A tryptophan set among acidic side chains marks this site on a GNAT-family acetyltransferase from Burkholderiaceae. The helix that carries it also presents a phenylalanine, a leucine and a valine, and the binder is an antibody Fv that reaches across this helix to the neighboring strands and loops.

The target sequence is: MSNIDLRRAIEQDWDFVALVTEACMRNYVEQAWGQWRPDSPDDFNAGIHQIIRCNGDDIGCVALVDETAVVVLKTLYILPAHQNRGIGTALMQRIIERADAGKKSIQLRVLRVNPARRFYERHGFVVTHSTAERHLMTRSPLESA

The starting Fv is: VH: QVQLQESGPGLVKPSETLSLTCTVSGFSVGGGLWHWVRQAPGKGLEWLGVILGPGVTHYNTPFTSRLTISVDTSKNQFSLKLSSVTAADTAVYYCARLVTGYFGHWGQGTLVTVSS VL: EIVLTQSPDFQSVTPKEKVTITCRASQSIRKIVHWYQQKPDQSPKLLIKHTSELQSGIPSRFSGSGSGTDFTLTINSLEAEDAATYYCQQSYSRPLTFGQGTKLEIK

Here is the predicted structure of the unmutated complex.
């Protein structure tokens, strides 16, 4: 398996994150709302982002907000050419292990039209609330053996 | 090591389409941010556009109606087509790879002259 | 679109002098500026990334500083090989833009 690591994002990463987000999400956002609005650099919160690297090359991003009882997974995006190589699964398993060690649930939002819901279901997430456009999905921590 | 090399005709007639290809080695074209930049003789550098793997493109405003950037993953190449060219499009064209906001890898550049 | 204005456009300099090139942005670009050197008939060469980070292989006489709208490239103790055109570039927002260039010649 390729060597996957994370580096902390800096403000200069905003454009990479915006382009990766567009590559992963634009079709779904357009299906849901009929238009795509690119983010402003002023809205980028580097402090919650990490850049996913494969053999030193930037290939995606992840954003987590770690709260007392819950980890909020805001972003998990991998460039299309690097998808389906087990990278998303490996990163999700790391997030789950950390959340379980802290006895925290994990929450995320996914667009109804986005098939990534199936990926999250395979990792123990269930829909806990829905709006017209989105599902809120939650994974409860597993009990230790 | 990542290397980029431009290829294509050096002479294009007015009103025709300028077509260039950048061959990438040492990195998958499907996994990076690939740009075209040009420089008219004696002038500065002008950003033309970017493609993120096959799919997402963004073009500089003056070029949105004439410019197409595309990727061929089977040949590990990305390409530029600029339609309806005039003498103002005469320039050295560079392909380049963007890394955290800066251009860390450049092709050697190829001069394209638009002349009747 | 963010306009980068360099100063001076041209400078004739004596070896071993200190040279300062400025780049002024039309709006704040925080610290998201990079500097390139270009010699005739060559591709641009990265000197400084992220305002002040020296690229590997670039001599330590080159340095960069600044934030917001005002940025500086400094060459301490200029050498004859530094005769070239210098460009700043921002990647704070699309379209990516370059300064108009500063040409240095050796007296």
């Amino acid at each position: 398996m390729s060597n996957i690591d994370l580096r902390r994002a800096i403000e200069q990463d905003w454009d990479f994150v915006a382009l990766v987000t567009e590559a992963c999400m634009r079709n779904y956002v357009e299906q849901a709302w009929g238009q795509w609005r690119p983010d402003s650099p002023d809205d980028f919160n580097a402090g919650i982002h990490q850049i996913i690297r494969c053999n030193g090359d930037d290939i995606g991003c992840v954003a987590l907000v770690d709260e007392t009882a819950v980890v909020v997974l805001k972003t998990l995006y991998i460039l299309p050419a690097h998808q389906n190589r087990g990278i998303g699964t490996a990163l999700m398993q790391r997030i789950i292990e950390r959340a379980d060690a802290g006895k925290k649930s994990i929450q995320l939002r996914v667009l109804r039209v986005n098939p990534a819901r199936r990926f999250y279901e395979r990792h123990g997430f269930v829909v806990t609330h829905s709006t017209a456009e989105r599902h809120l999905m939650t994974r409860s921590p597993l009990e230790s053996a | 090591q990542v290397q980029l090399q431009e290829s294509g005709p050096g002479l294009v007639k007015p009103s025709e389409t300028l077509s260039l290809t950048c061959t990438v080695s040492g990195f998958s074209v499907g996994g990076g941010l690939w740009h075209w930049v040009r420089q008219a003789p004696g002038k500065g550098l002008e950003w033309l556009g970017v493609i993120l793997g096959p799919g997402v493109t963004h073009y500089n405003t003056p070029f949105t109606s004439r410019l197409t950037i595309s990727v061929d993953t089977s040949k590990n190449q990305f390409s530029l087509k600029l339609s309806s060219v005039t003498a103002a499009d005469t320039a050295v064209y560079y392909c380049a790879r963007l890394v955290t906001g800066y251009f860390g890898h450049w092709g050697q550049g190829t001069l394209v002259t638009v002349s009747s | 679109e963010i306009v980068l204005t360099q100063s001076p456009d041209f400078q004739s300099v004596t070896p071993k002098e200190k040279v300062t090139i400025t780049c002024r942005a039309s709006q704040s670009i925080r610290k998201i500026v990079h500097w390139y050197q270009q010699k005739p008939d060559q591709s641009p060469k990265l000197l400084i990334k992220h305002t002040s980070e020296l690229q590997s292989g670039i001599p330590s006489r080159f340095s960069g500083s600044g934030s917001g709208t005002d940025f500086t490239l400094t060459i301490n103790s200029l050498e004859a090989e530094d005769a070239a055109t210098y460009y700043c570039q921002q990647s704070y927002s699309r379209p990516l833009t370059f300064g108009q260039g500063t040409k240095l010649e050796i007296k």

All structures and binding changes described here are computed predictions, not measurements. Antibody residues carry HC or LC for the heavy or light chain and are numbered sequentially along each, not by an antibody scheme; residues without a prefix belong to the target. Each variant is built on and compared with the parent sequence, meaning the best design so far.

The first variant is HC G31S/LC R94V. HC Gly31 in CDR-H1 only grazes Asp58, Leu79 and His82, while LC Arg94 in CDR-L3 forms a salt bridge with Asp15 and lies against Leu19. Should these mutations be made, predicted recognition of the target will deteriorate sharply. No reliable bound structure emerges. A serine may not fit where the glycine sits, or valine may replace the arginine poorly, but the two effects cannot be separated.

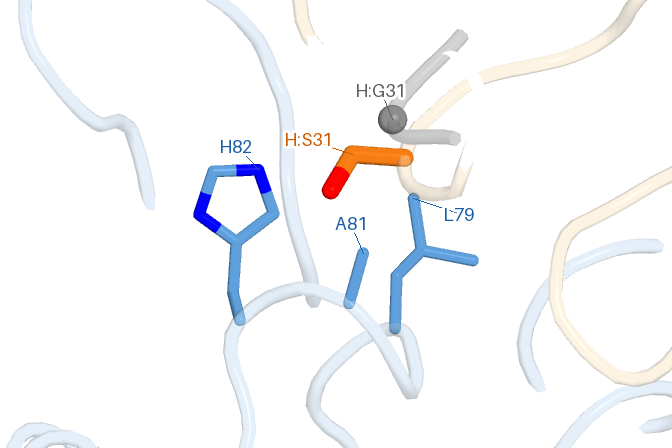
HC G31S is shown near Leu79, Ala81 and His82, with the old residue in gray, the new one in orange and target residues in blue. Each close-up shows one of several predicted models, with close polar atoms joined by dashes; only those that persist from model to model count as bonds in the text.

In HC H58R/LC R94L, the same LC arginine changes along with HC His58, a CDR-H2 residue that hydrogen bonds to Glu22. This variant's modelled grip on the target is looser than before. Its placement is uncertain, though losing the Asp15 salt bridge without adequate compensation is a plausible cost.

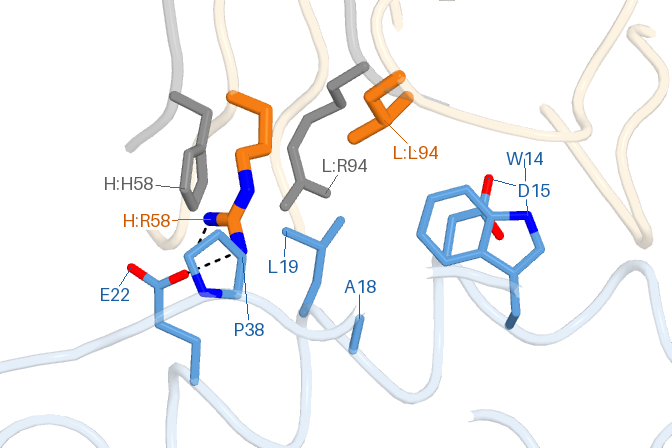
HC H58R/LC R94L appears with Trp14, Asp15, Leu19 and Glu22.

HC H58R/LC Q55A again replaces the histidine bonded to Glu22, now together with a CDR-L2 glutamine that has no lasting target contact. The mutations boost predicted affinity, and both enter the parent sequence. HC Arg58 forms a salt bridge with Glu22 and rests on Leu19. Elsewhere, HC Gly32 gains a backbone hydrogen bond with Asp58, HC Leu52 reaches Phe16 and HC Pro54 meets Pro80, while HC Leu33 leaves Leu19 and LC Tyr92 leaves Pro41.

Arginine is the likelier contributor, since its hydrocarbon stem and charged tip suit a leucine and a glutamate one helical turn apart. It is not tested alone, but the comparison points to LC R94L as the liability in the preceding variant.

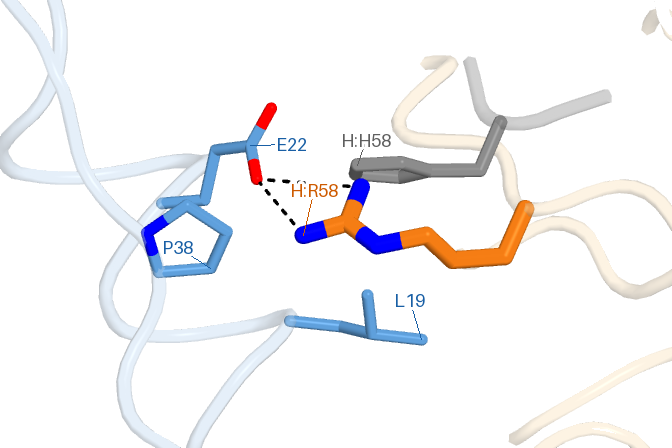
HC H58R is shown with Leu19, Glu22 and Pro38.

HC L52F alters a CDR-H2 leucine nestled among Phe16, Leu19, Val20 and Leu79. Should it be made, recognition is expected to deteriorate severely. The complex can no longer be modelled with confidence. This hydrophobic patch probably fits leucine closely and lacks room for a rigid aromatic ring.

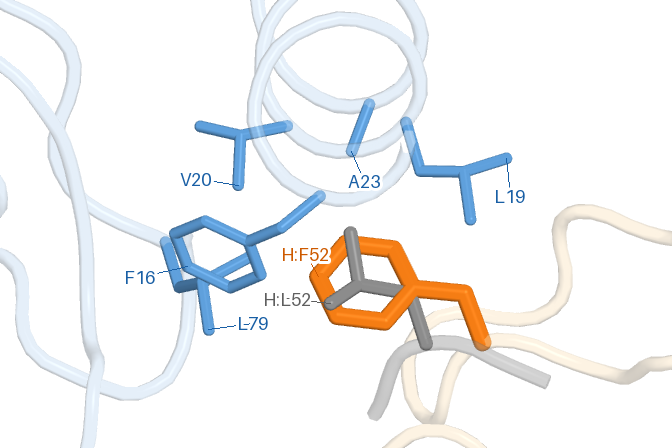
HC L52F appears among Phe16, Leu19, Val20, Ala23 and Leu79.

HC R58Y/LC H50S replaces the arginine that spans Leu19 and Glu22, along with a CDR-L2 histidine lying against Gln12. The variant's computed grip is far looser than before, with no dependable binding arrangement. Tyrosine cannot pair charges with Glu22 and serine may be too short to reach Gln12, so either could be responsible.

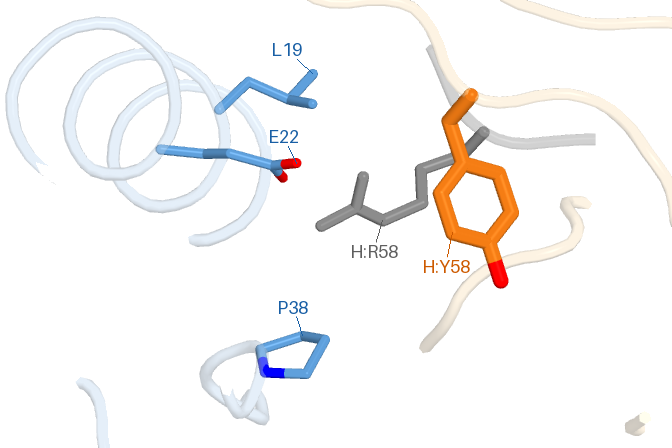
HC R58Y is drawn with Leu19, Glu22 and Pro38.

LC S93D changes a CDR-L3 serine that just brushes Trp14 and Pro41. The mutation spares predicted affinity but adds nothing clear, so it is not kept. LC Asp93 settles against Pro41. The position seems peripheral enough to accept a negative charge even on this acidic target.

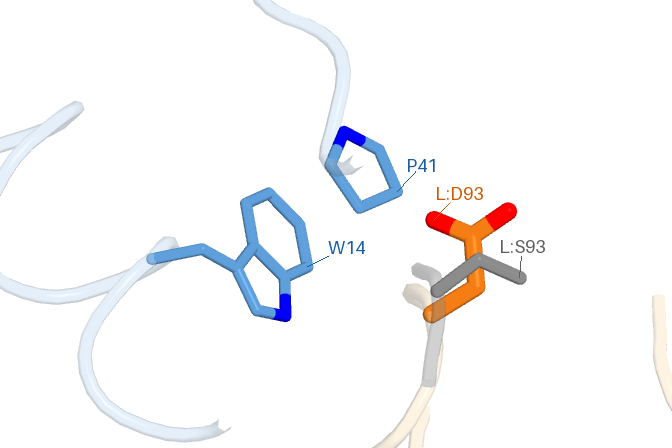
LC S93D is shown beside Trp14 and Pro41.

LC R30H/H50F involves LC Arg30 of CDR-L1, which pairs with Asp42 in the starting design and with Glu11 in the parent sequence, and LC His50, the neighbor of Gln12. Should both be made, modelled recognition will fall steeply. No trustworthy structure is available to explain why. A shorter, mostly neutral histidine would probably give up the salt bridge, and phenylalanine offers no polar group to the glutamine.

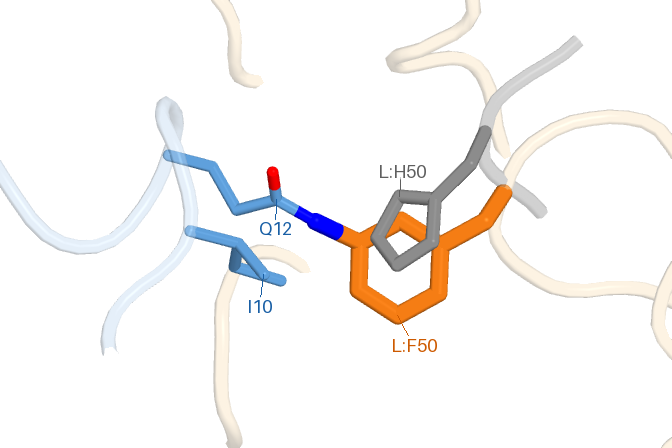
LC H50F appears with Ile10 and Gln12.

HC R58D/LC Y92V exchanges the arginine at Leu19 and Glu22, plus a CDR-L3 tyrosine that makes a backbone hydrogen bond with Trp14 and another hydrogen bond to Asp42. This variant's predicted grip is much looser than before, and its position on the target is unresolved. Aspartate would likely repel Glu22, while valine lacks the tyrosine's reach and hydroxyl.

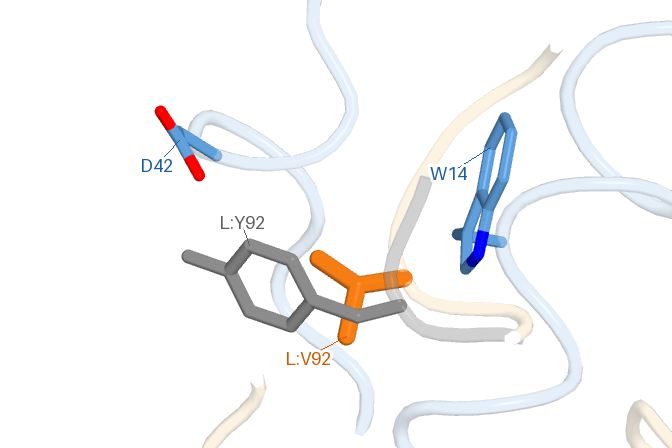
LC Y92V is drawn with Trp14 and Asp42.

In HC R97Q/LC R94F, two arginines change. HC Arg97 in CDR-H3 only skims Gly56 in the parent sequence, whereas LC Arg94 lies against Trp14 and Asp15 and forms a salt bridge with the latter. The mutations leave computed affinity about where it stands and are not carried forward. HC Gln97 has no steady partner, and LC Phe94 covers Trp14, Asp15 and Leu19. LC Tyr92 regains Pro41 as HC Pro54 loses Pro80. Broader nonpolar contact may be making up for the missing salt bridge.

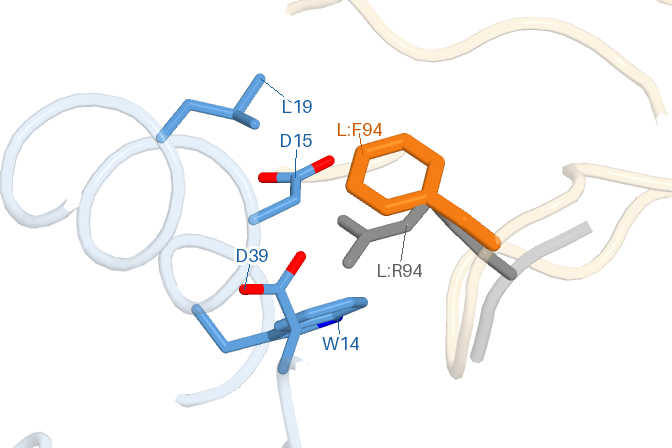
LC R94F is shown with Trp14, Asp15, Leu19 and Asp39.

HC L33F/LC A55L enlarges a CDR-H1 leucine that rests on Phe16 and an alanine with no regular target contact. Should this pair be introduced, predicted recognition will deteriorate greatly. The Fv finds no convincing placement. Crowding at Phe16 is the more natural explanation, although an indirect effect of LC Leu55 remains possible.

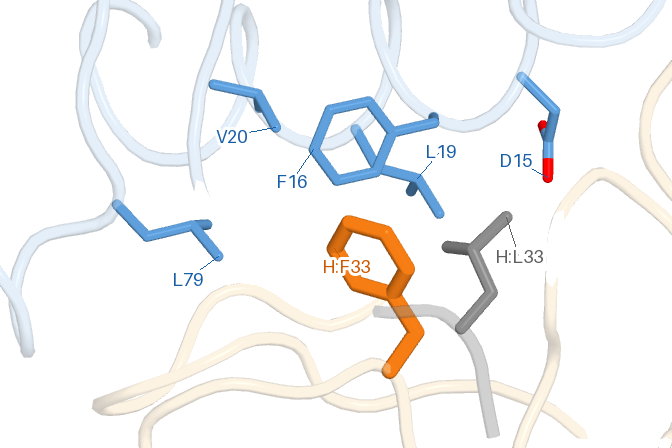
HC L33F appears with Asp15, Phe16, Leu19, Val20 and Leu79.

LC I32K puts a lysine in CDR-L1, where isoleucine leans on Glu11 and Gln12. The variant's grip is predicted to be far looser than before, and no clear bound structure results. Despite the nearby glutamate, this position appears to need nonpolar bulk against the helix. Partly burying a charge may cost more than any attraction repays.

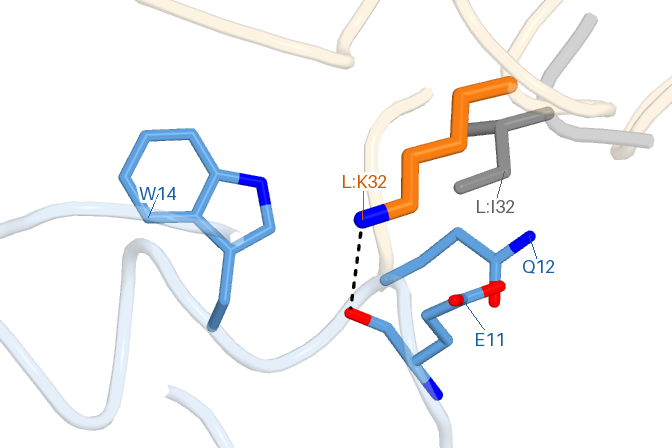
LC I32K is drawn with Glu11, Gln12 and Trp14.

HC F27G/R58I replaces a CDR-H1 phenylalanine lying over Gly56 and Asp57, and the arginine that engages Leu19 and Glu22. The mutations compromise modelled affinity. HC Gly27 hardly reaches Asp57, and HC Ile58 keeps Leu19 but gives up Glu22. HC Pro54 also loses Pro80, while HC Arg97 gains a salt bridge with Asp57 and LC Tyr92 meets Pro41. Hydrophobic contact alone may be insufficient at HC position 58, though the missing ring could share the blame.

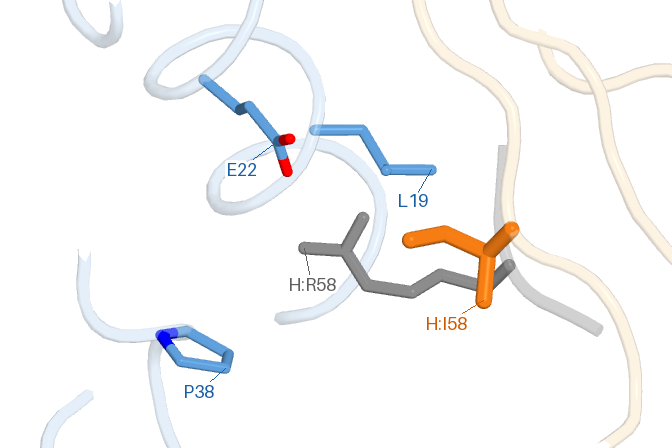
HC R58I is shown with Leu19, Glu22 and Pro38.

HC F27T/S28R changes that same phenylalanine and the adjacent serine, which has a backbone hydrogen bond to Asp57. Should these be made, predicted recognition will continue essentially unaltered, so the parent sequence stays. HC Thr27 hydrogen bonds to Asp57 and HC Arg97 forms a salt bridge with it, but HC Arg28 comes close to the target's Arg85. The polar gains may be offset by repulsion between these arginines.

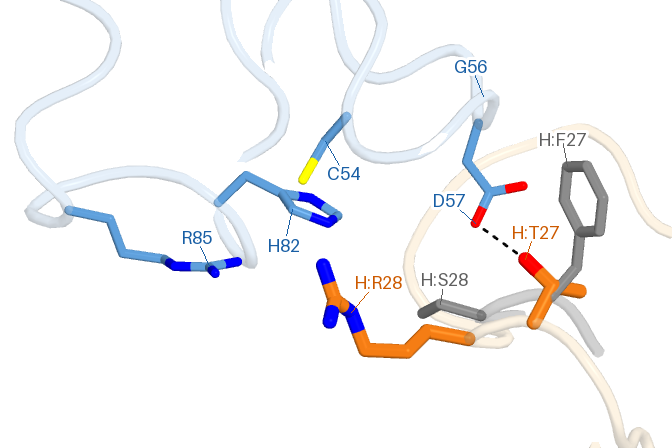
HC F27T/S28R appears with Gly56, Asp57, His82 and Arg85.

HC G53A adds a methyl group to a CDR-H2 glycine that has no persistent contact with the target. The variant's computed grip is tighter than before, and it becomes the parent sequence. HC Ala53 only grazes Leu79, so contacts explain little of the gain. Alanine may steady the loop between HC Leu52 and HC Pro54, both of which touch the target.

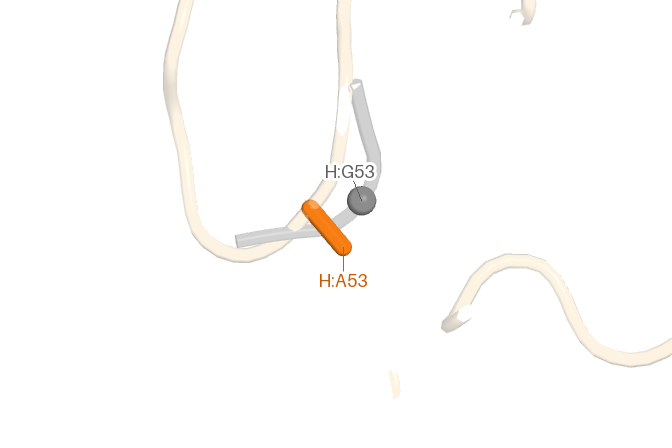
HC G53A is shown with no target residue close enough to draw.

LC I32F/R94L replaces the isoleucine against Glu11 and Gln12, and the arginine that touches Trp14 and pairs with Asp15. The mutations boost predicted affinity, and both join the parent sequence. LC Phe32 keeps the isoleucine's partners and extends to Trp14, LC Leu94 stays on Trp14 without the salt bridge, and LC Tyr92 recovers Pro41. Nonpolar side chains from two loops now meet the tryptophan. Since LC R94L also occurs in an earlier, weaker variant, its value may depend on the phenylalanine or on other intervening changes; neither mutation is tested alone.

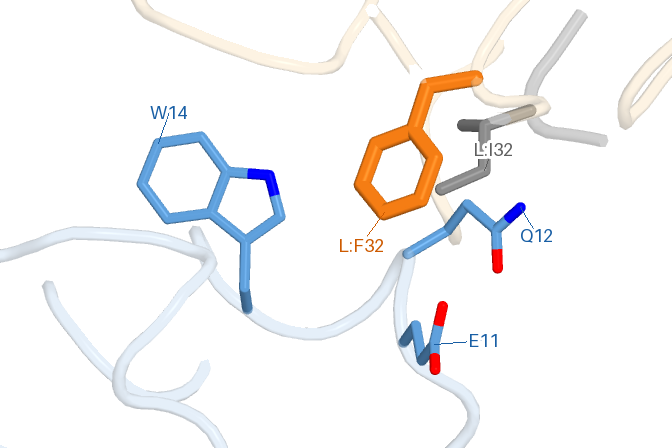
LC I32F is drawn with Glu11, Gln12 and Trp14.

HC P54S/LC L96R alters the proline resting on Pro80 and a CDR-L3 leucine with no consistent target contact. Should both be made, recognition is expected to deteriorate. HC Ser54 still touches Pro80 and LC Arg96 gains a salt bridge with Asp15, so the contacts do not account for the decline. A more flexible CDR-H2, or a charge buried near the junction of the two chains, might.

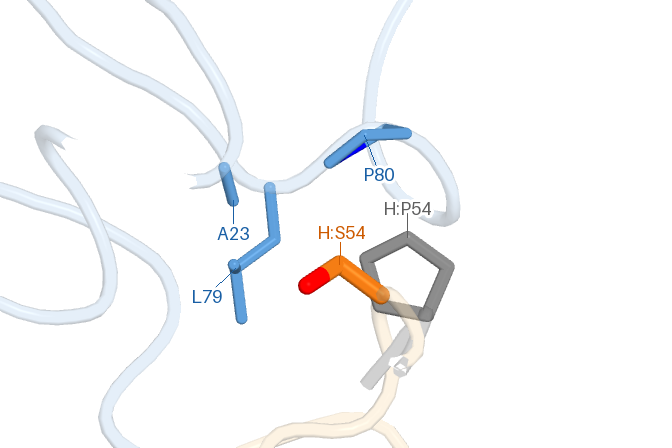
HC P54S appears with Ala23, Leu79 and Pro80.

HC L33F/T57P changes the leucine that now lies against Asp15 and Phe16, and a CDR-H2 threonine without a stable target partner. This variant's predicted grip is far looser than before, and its binding geometry is uncertain. Proline may distort CDR-H2, but both variants containing HC L33F fare very poorly, which suggests that the ring is too large here.

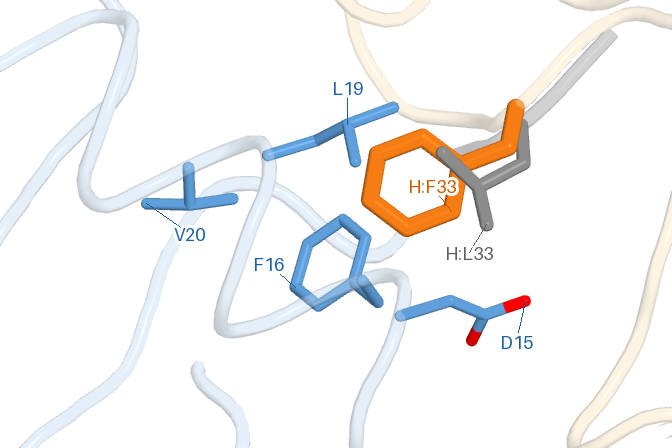
HC L33F, laid onto the parent sequence's bound structure, is shown with Asp15, Phe16, Leu19 and Val20.

The best design overall carries HC G53A/H58R and LC I32F/Q55A/R94L. It is predicted to bind far better than the starting Fv, and its interface is modelled with confidence.

Its sequence is: VH: QVQLQESGPGLVKPSETLSLTCTVSGFSVGGGLWHWVRQAPGKGLEWLGVILAPGVTRYNTPFTSRLTISVDTSKNQFSLKLSSVTAADTAVYYCARLVTGYFGHWGQGTLVTVSS VL: EIVLTQSPDFQSVTPKEKVTITCRASQSIRKFVHWYQQKPDQSPKLLIKHTSELASGIPSRFSGSGSGTDFTLTINSLEAEDAATYYCQQSYSLPLTFGQGTKLEIK

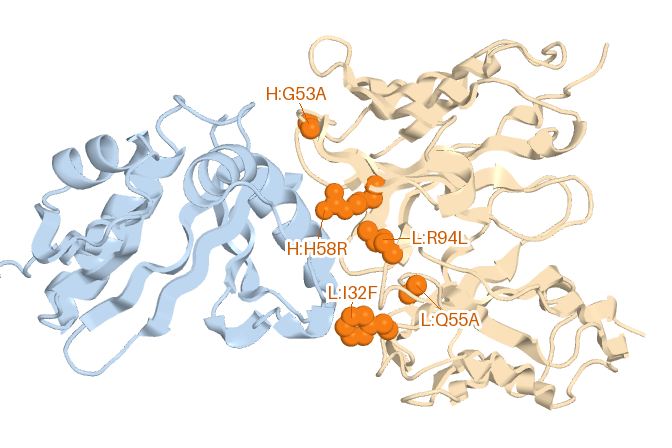
The whole final complex shows the target in pale blue and the Fv in pale orange, with side chains that differ from the start as orange spheres.

For this target, the predictions favor a closely fitted hydrophobic center with specific polar partners around it. Leucine suits HC positions 33 and 52, which together cover Phe16, Leu19, Val20 and Leu79. Alanine and proline are favored at HC positions 53 and 54, beside Leu79 and Pro80. Arginine is the preferred residue among those tried at HC position 58, where it lies on Leu19 and, in the final model, pairs with both Glu22 and Asp39. CDR-H1 adds backbone hydrogen bonds to Asp57, Asp58 and His82, which argues for leaving its glycines in place.

On the light chain, the predictions favor nonpolar contact with Trp14, supplied by phenylalanine at LC position 32 together with leucine at LC position 94. LC Arg30 at Glu11, LC His50 at Gln12 and LC Tyr92 at Pro41 and Asp42 look worth keeping, although the evidence comes from paired mutations. LC position 93 and HC positions 27, 28 and 97 appear to allow some variation.

The models disfavor phenylalanine in place of either central HC leucine, lysine at LC position 32, and variants that give up the Glu22 salt bridge. Although the site is acidic, added positive charge is no general route to better predicted binding; it seems to help where the side chain can reach a carboxylate while also fitting the surface beneath it.